# A minibinder against a 14 kDa phosphohistidine phosphatase-like protein

Target: MNFRALLLVDVVFRSAVAVKFNSLPASVFGLPQLCNKPVLAKSTPRRWATSMSDDQKLAAVPEVDIDDNGRFKYILIEVHTDSGNSKHVVRGYGWAGFHADVYDKVVPGIEALGLDCECKGGGRIEHHQEEKKLLVYGYSIGYGKADHSITVDLLKRKYPDYESITFTNEGY

Starting binder: QPAAAAAADDEDEDNITEESLENQAVLERYARNLLRRNPGGRFLRSMRPRTRRRIEEFRRRQAQQ

Computed backbone of the complex, before any changes:
């Protein structure tokens, strides 16, 4: 329900539009090209250069970005594309006094890629990099409790050599 | 980092429980802190609906003052 498909009206090349005087819609067949304008017949189709696929957009968002050490707030974000593909990402930082601080810091950059974000809850992470340990627990009073099993799966992908990556649904 | 900001105890969510948020004065302090940090309210988009509604009501009252 909160999934939003942003209808992106792409801006076509202005040079193709620049000679449109008649306002005839899609049936502008036969619109004469200016004779002296060189036709870029050899130009590469701009579609591959001007649009990232939804998979490319998702890949540009790191799955995990968290502080190396400390006990800090985190949120689990589900990132959605226009086509309905999605992935989860984890964000957590010791400077955040509120879970909303994490949200407000990270979401604008993701949205600038043309993606939609839904915070799926939060909690806290205890990260001890030297001991190669991560513990995920608790909840966000604003966003609710994240599914920490999803968070742990993502952390294991980033830290495959860690001794302990676990969660509990207890705590605050 | 900003040590001066960290000295304000009520600027940390750790000191606010879900149960205490039922108290209106606690809710208003919570909302004030969030809106001061981001007046545009982007953070509200994914908040739990009841909490979001209560914060939006607080924001409206603040605009009337």
């Amino acid at each position: 329900m909160n999934f939003r498909a942003l209808l992106l009206v792409d801006v076509v090349f202005r040079s193709a539009v620049a000679v449109k005087f008649n306002s005839l819609p899609a049936s502008v067949f036969g619109l004469p090209q200016l004779c002296n304008k060189p036709v870029l017949a050899k130009s590469t189709p701009r579609r591959w250069a001007t649009s990232m696929s939804d998979d490319q957009k998702l890949a540009a968002v790191p799955e995990v970005d968290i502080d190396d050490n400390g006990r800090f707030k985190y949120i689990l974000i589900e990132v959605h594309t226009d086509s309905g593909n999605s992935k989860h990402v984890v964000r957590g930082y010791g400077w955040a006094g509120f879970h909303a601080d994490v949200y407000d810091k990270v979401v604008p950059g993701i949205e600038a890629l043309g993606l939609d974000c839904e915070c799926k809850g939060g909690g806290r992470i205890e990260h001890h990099q030297e001991e190669k340990k991560l513990l995920v627990y608790g909840y966000s009073i604003g966003y609710g409790k994240a599914d920490h099993s999803i968070t742990v799966d993502l952390l294991k992908r980033k830290y495959p050599d860690y001794e302990s990556i676990t969660f509990t649904n207890e705590g605050y | 980092q900003p040590a001066a900001a960290a000295a304000a105890d009520d600027e940390d969510e750790d000191n606010i429980t879900e149960e205490s948020l039922e108290n209106q004065a606690v809710l208003e302090r919570y909302a004030r802190n969030l809106l001061r940090r981001n007046p545009g309210g982007r953070f509200l988009r994914s908040m739990r609906p009841r909490t979001r509604r209560r914060i939006e009501e607080f924001r409206r009252r603040q605009a009337q003052q």

All structures and binding effects here are model predictions, and experiments might show something different.

## Along the target's helix

The first variant, Asn38His in a binder loop, was predicted to strengthen binding. Asparagine had hydrogen-bonded to the target's Asp104, while histidine bonded to both Asp101 and Asp104, probably because its ring could span the acidic pair. Although the binder's Phe43 lost contact with Asp104, this variant became the incumbent.

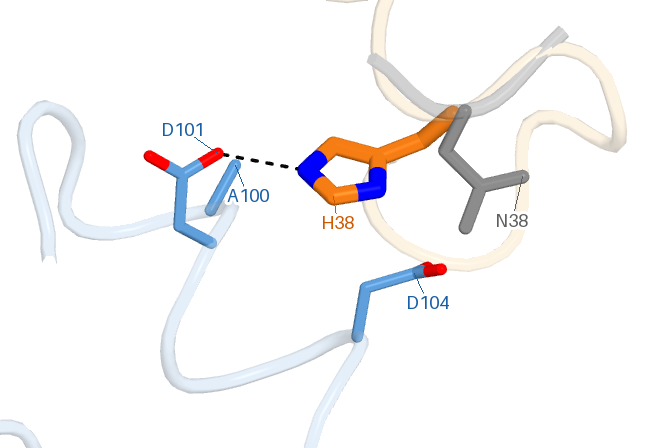
Asn38His beside Ala100, Asp101 and Asp104, with the old side chain gray, the new one orange and target residues blue. The close-ups each come from a single predicted structure, whose polar contacts are dashed; the description keeps to bonds found in a majority of the models.

Asp14Asn + His38Asn + Phe43Trp was predicted to weaken binding sharply. At binder position 14, salt bridges to the target's Lys73 and Arg124 became hydrogen bonds. Asn38 no longer bonded to Asp104, though Trp43 gained contact there. No single edit could take the blame.

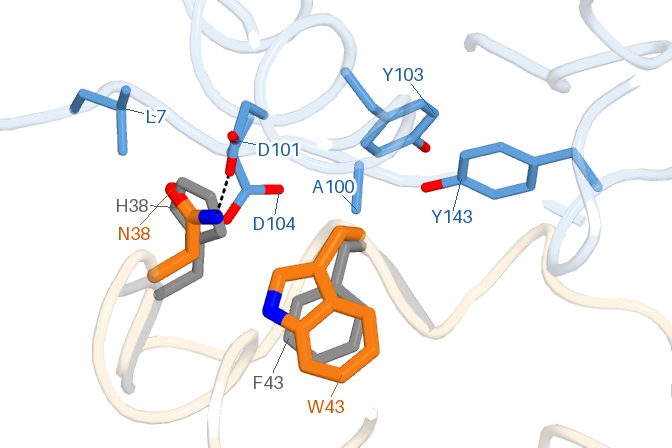
Phe43Trp and His38Asn near the target's Ala100, Asp101, Asp104 and Tyr143.

With Arg42Val, predicted binding weakened. This loop arginine had lain along the target's Tyr103, Val107 and Pro108 and formed a salt bridge with Glu111. Short, neutral valine kept only Tyr103, suggesting that reach and charge mattered.

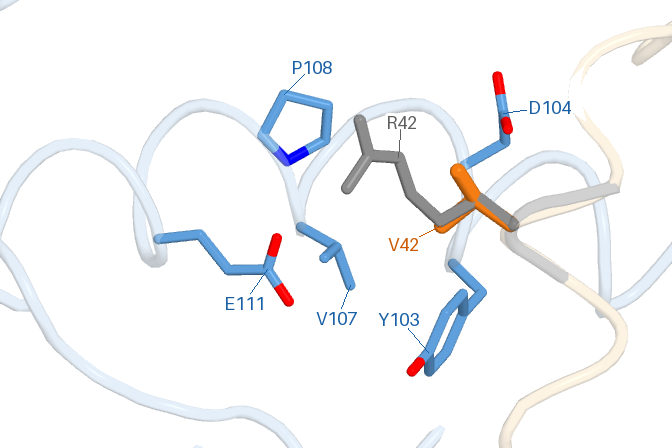
Arg42Val with the target's Tyr103, Val107, Pro108 and Glu111.

## The binder's helices and adjoining loops

Ala25Glu, in the binder's third helix, left predicted binding about the same. Neither side chain made steady contact with the target, and the incumbent stayed.

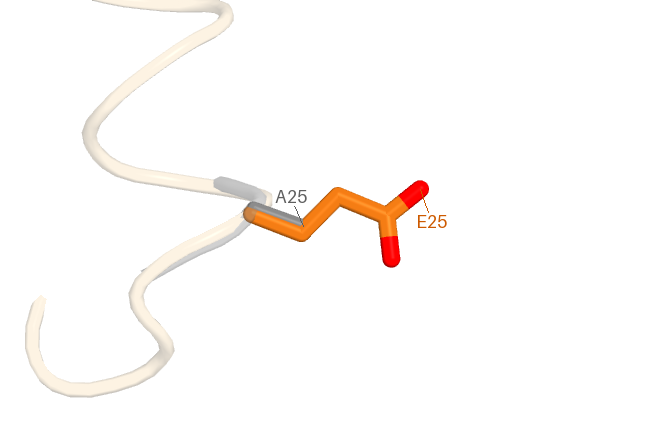
Ala25Glu, with no target residue near enough to draw.

Predicted binding weakened greatly with Glu18Val + Arg42Glu + Arg48Tyr. Val18, in the binder's second helix, settled against the target's Tyr139 and Ile141, but Tyr48 lost arginine's backbone hydrogen bond with Gly142. Glu42 merely grazed Tyr103 and gave up the Glu111 salt bridge. Like charges may have repelled there, though that edit was not tested alone.

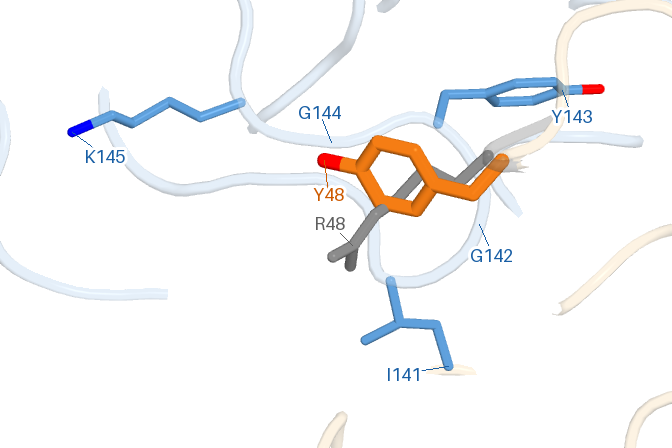
Arg48Tyr beside the target's Ile141, Gly142, Tyr143 and Gly144.

Arg37Glu, in the third helix, was also predicted to weaken binding. Arginine had rested on the target's Phe98 and paired with Asp101; glutamate, presumably unwelcome beside another acid, held neither. The binder's Glu13 and Ile16 also lost their backbone hydrogen bonds to the target's Tyr172.

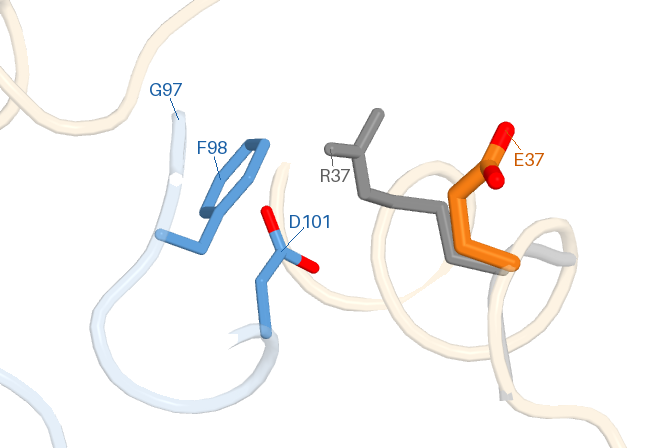
Arg37Glu near the target's Gly97, Phe98 and Asp101.

For Ser46Pro, the prediction was much weaker binding. This loop serine had hydrogen-bonded to the backbone of the target's Cys119 and nestled against Tyr143. Proline lacks a hydroxyl and constrains the backbone, either of which might matter, but the variant could not be placed reliably.

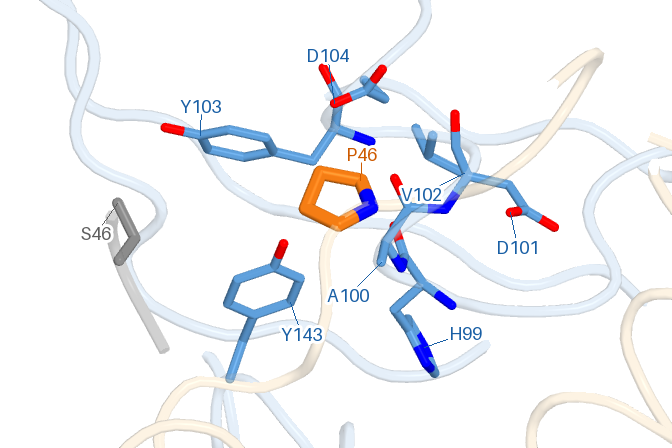
Ser46Pro laid onto the earlier pose, near the target's Ala100, Tyr103 and Tyr143.

## Around the target's Lys73 and His99

Glu13Asp, in the binder's acidic loop, was predicted to weaken binding. Glutamate had hydrogen-bonded to both the side chain and backbone of the target's His99, with backbone bonds to Gly97 and Tyr172. Aspartate made only glancing contacts, and the pose shifted. With the charge unchanged, the shorter reach was the likely cause.

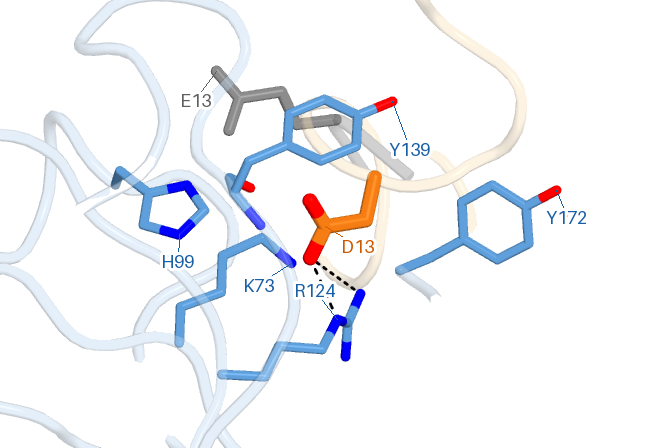
Glu13Asp near the target's Lys73, His99 and Tyr172, with the old binder laid onto the new pose.

Asp12Glu + Glu13Gln + His38Tyr weakened predicted binding severely. The original residues had engaged the target's Lys73, His99 and the Asp101–Asp104 pair, respectively. Without a trustworthy model of the new complex, the contacts could not explain the loss.

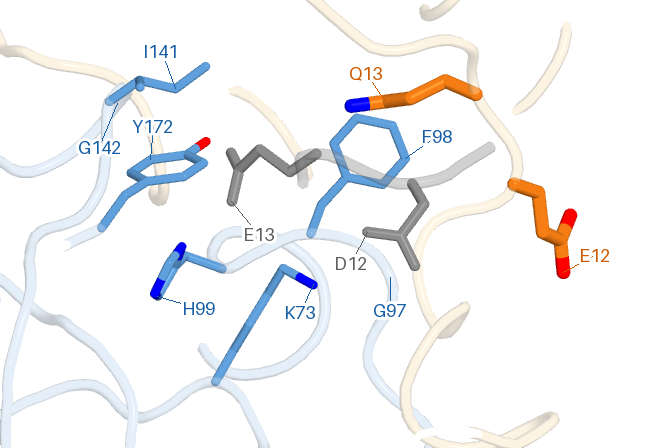
Glu13Gln and Asp12Glu laid onto the earlier pose, near the target's Lys73, Gly97 and His99.

Asp12Thr + Glu18Asp + Met47Phe was predicted to strengthen binding. Thr12 traded a salt bridge with the target's Lys73 for a hydrogen bond to the Gly97 backbone, while the binder's Glu13 gained contact with Lys73. Asp18 sat against Tyr139, which glutamate had only brushed. Phe47 covered Gly142 and Tyr143 as methionine had, perhaps with a better-fitting flat face. The credit could not be divided, and all three edits were carried forward in the new incumbent.

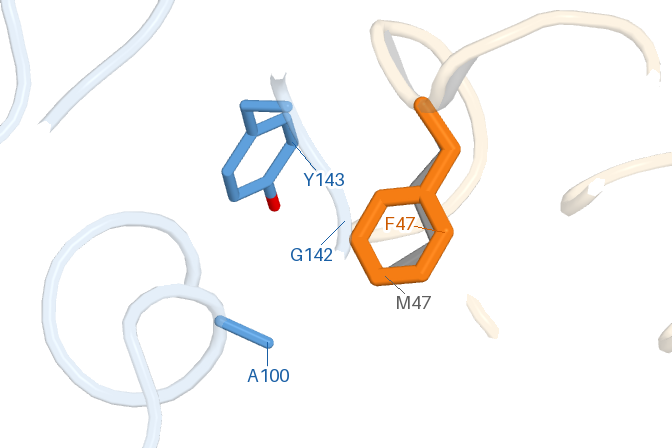
Met47Phe against the target's Ala100, Gly142 and Tyr143.

## Between the target's helix and Tyr143

A large drop in predicted binding followed Phe43Asp. The binder's phenylalanine had pressed against the target's Ala100, with a backbone hydrogen bond to Tyr143. Aspartate lost both and scarcely reached Tyr103, while the binder's His38 lost packing against Ala100 and Asp101. A small, charged group apparently could not replace the nonpolar ring.

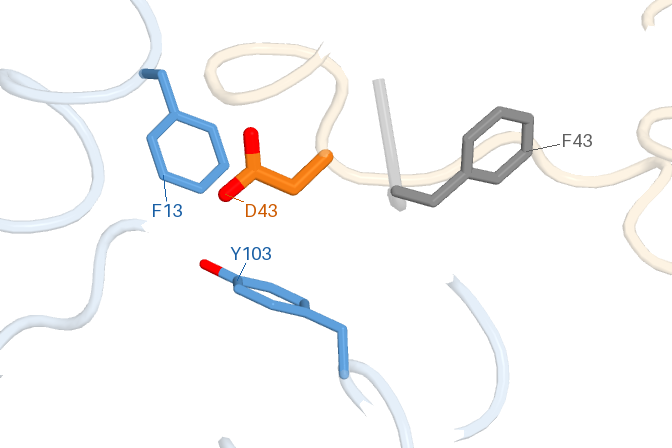
Phe43Asp near the target's Phe13 and Tyr103, with the old binder laid onto the new pose.

Ser46Trp was predicted to weaken binding drastically, and its placement was uncertain. Tryptophan may have been too bulky for serine's niche by the target's Cys119 and Tyr143. Like proline, it also lacked the hydroxyl that had bonded there.

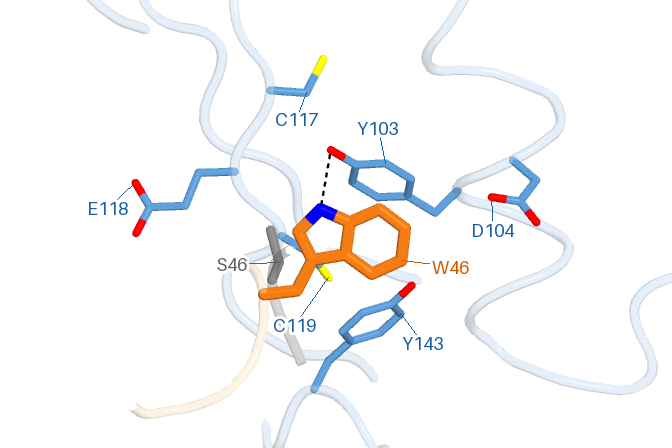
Ser46Trp among the target's Tyr103, Cys119 and Tyr143.

## The binder's acidic loop

Asp10Gln + Glu11Gly + Glu13Asp gave much weaker predicted binding. Binder positions 10 and 11 had only skimmed the target; now Gln10 brushed Arg71 and Gly11 made no lasting contact. Asp13 formed a salt bridge with Lys73 but abandoned the bonds to Gly97, His99 and Tyr172. This echoed Glu13Asp alone, though the other edits may have contributed.

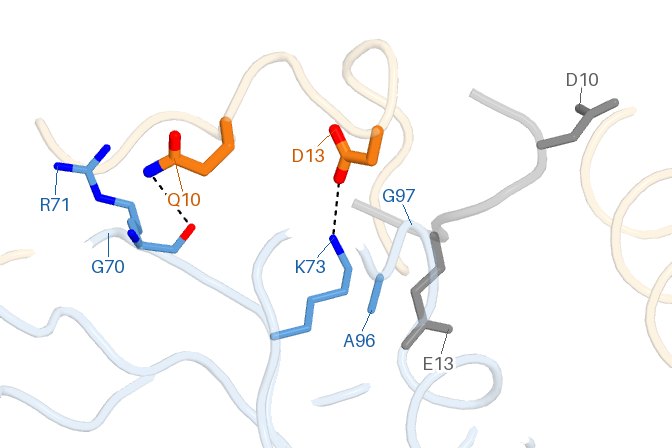
Glu13Asp and Asp10Gln near the target's Arg71, Lys73 and Gly97, with the old binder laid onto the new pose.

With Glu13Val, predicted binding weakened steeply. No dependable arrangement emerged, but valine's side chain could not supply glutamate's hydrogen bonds to the target's His99. As with aspartate, the result suggested a need for a long polar side chain.

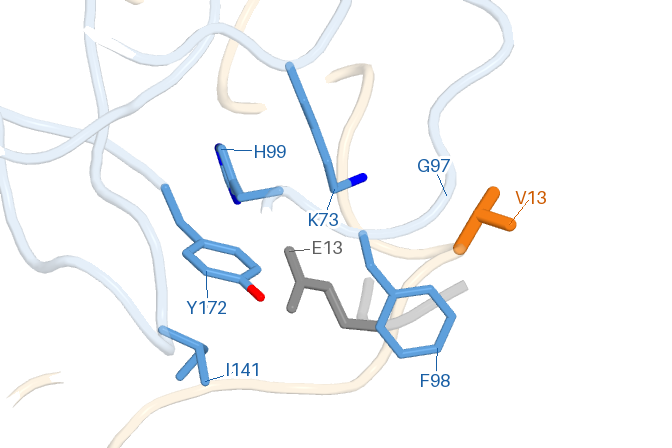
Glu13Val laid onto the earlier pose, near the target's Lys73, His99 and Tyr172.

## Near the target's Phe98 and Ala100

Phe43Leu was predicted to weaken binding substantially. Leucine leaned on the target's Tyr103 instead of Ala100 and lost the backbone bond to Tyr143. The binder's Glu13 and Ile16 also let go of Tyr172. Being nonpolar seemed insufficient, so the ring's shape probably mattered.

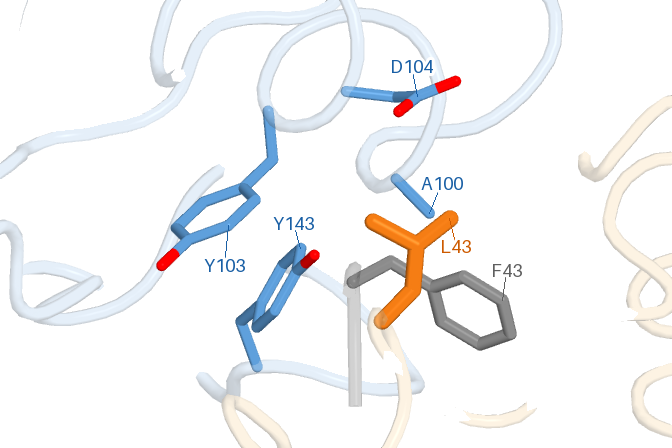
Phe43Leu among the target's Ala100, Tyr103, Asp104 and Tyr143.

Arg37Met weakened predicted binding heavily, and the complex could not be modelled with confidence. Methionine retained much of arginine's length but could not form its salt bridge with the target's Asp101. Both replacements here removed the positive charge, pointing to its importance, though the contacts did not explain why methionine fared worse than glutamate.

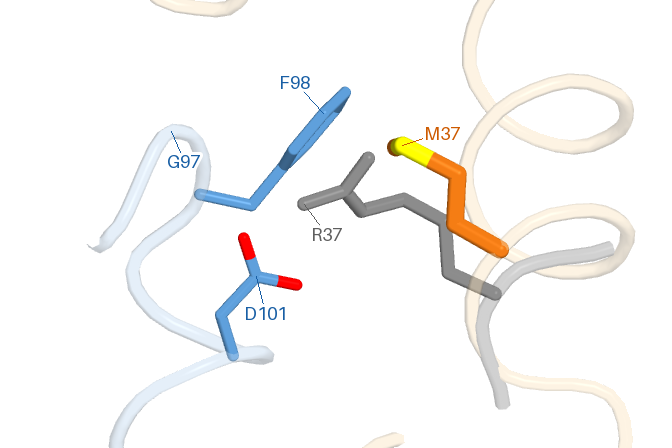
Arg37Met laid onto the earlier pose, near the target's Gly97, Phe98 and Asp101.

## What the target wants

The best design carried Asp12Thr + Glu18Asp + Asn38His + Met47Phe. It was predicted to bind more strongly than the start, with a confidently modelled interface.

Final binder: QPAAAAAADDETEDNITDESLENQAVLERYARNLLRRHPGGRFLRSFRPRTRRRIEEFRRRQAQQ

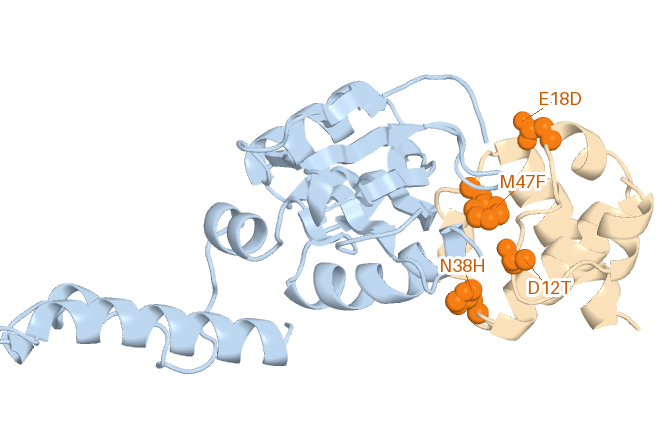
The final complex, with the target pale blue, the binder pale orange and side chains changed from the start as orange spheres.

Along the target's acidic helix, the predictions favored Arg37 facing Asp101, His38 spanning Asp101 and Asp104, and Arg42 reaching Glu111. Near Tyr143, they favored phenylalanine at binder position 43 and a small hydrogen-bonding serine at 46. At the target's His99, they favored the full length of the binder's Glu13.

Support for the binder's Asp14, paired with the target's Lys73 and Arg124, came only from a combined variant, as did support for Thr12, Asp18, Phe47 and Arg48. The binder's Tyr30, Asn33 and Leu34 covered the target's Phe98, and Arg45 paired with Glu111, but these were never varied.

The predictions argued against shortening binder residue 13, removing the positive charge at 37 or 42, replacing the ring at 43 with aspartate or leucine, and putting proline or tryptophan at 46.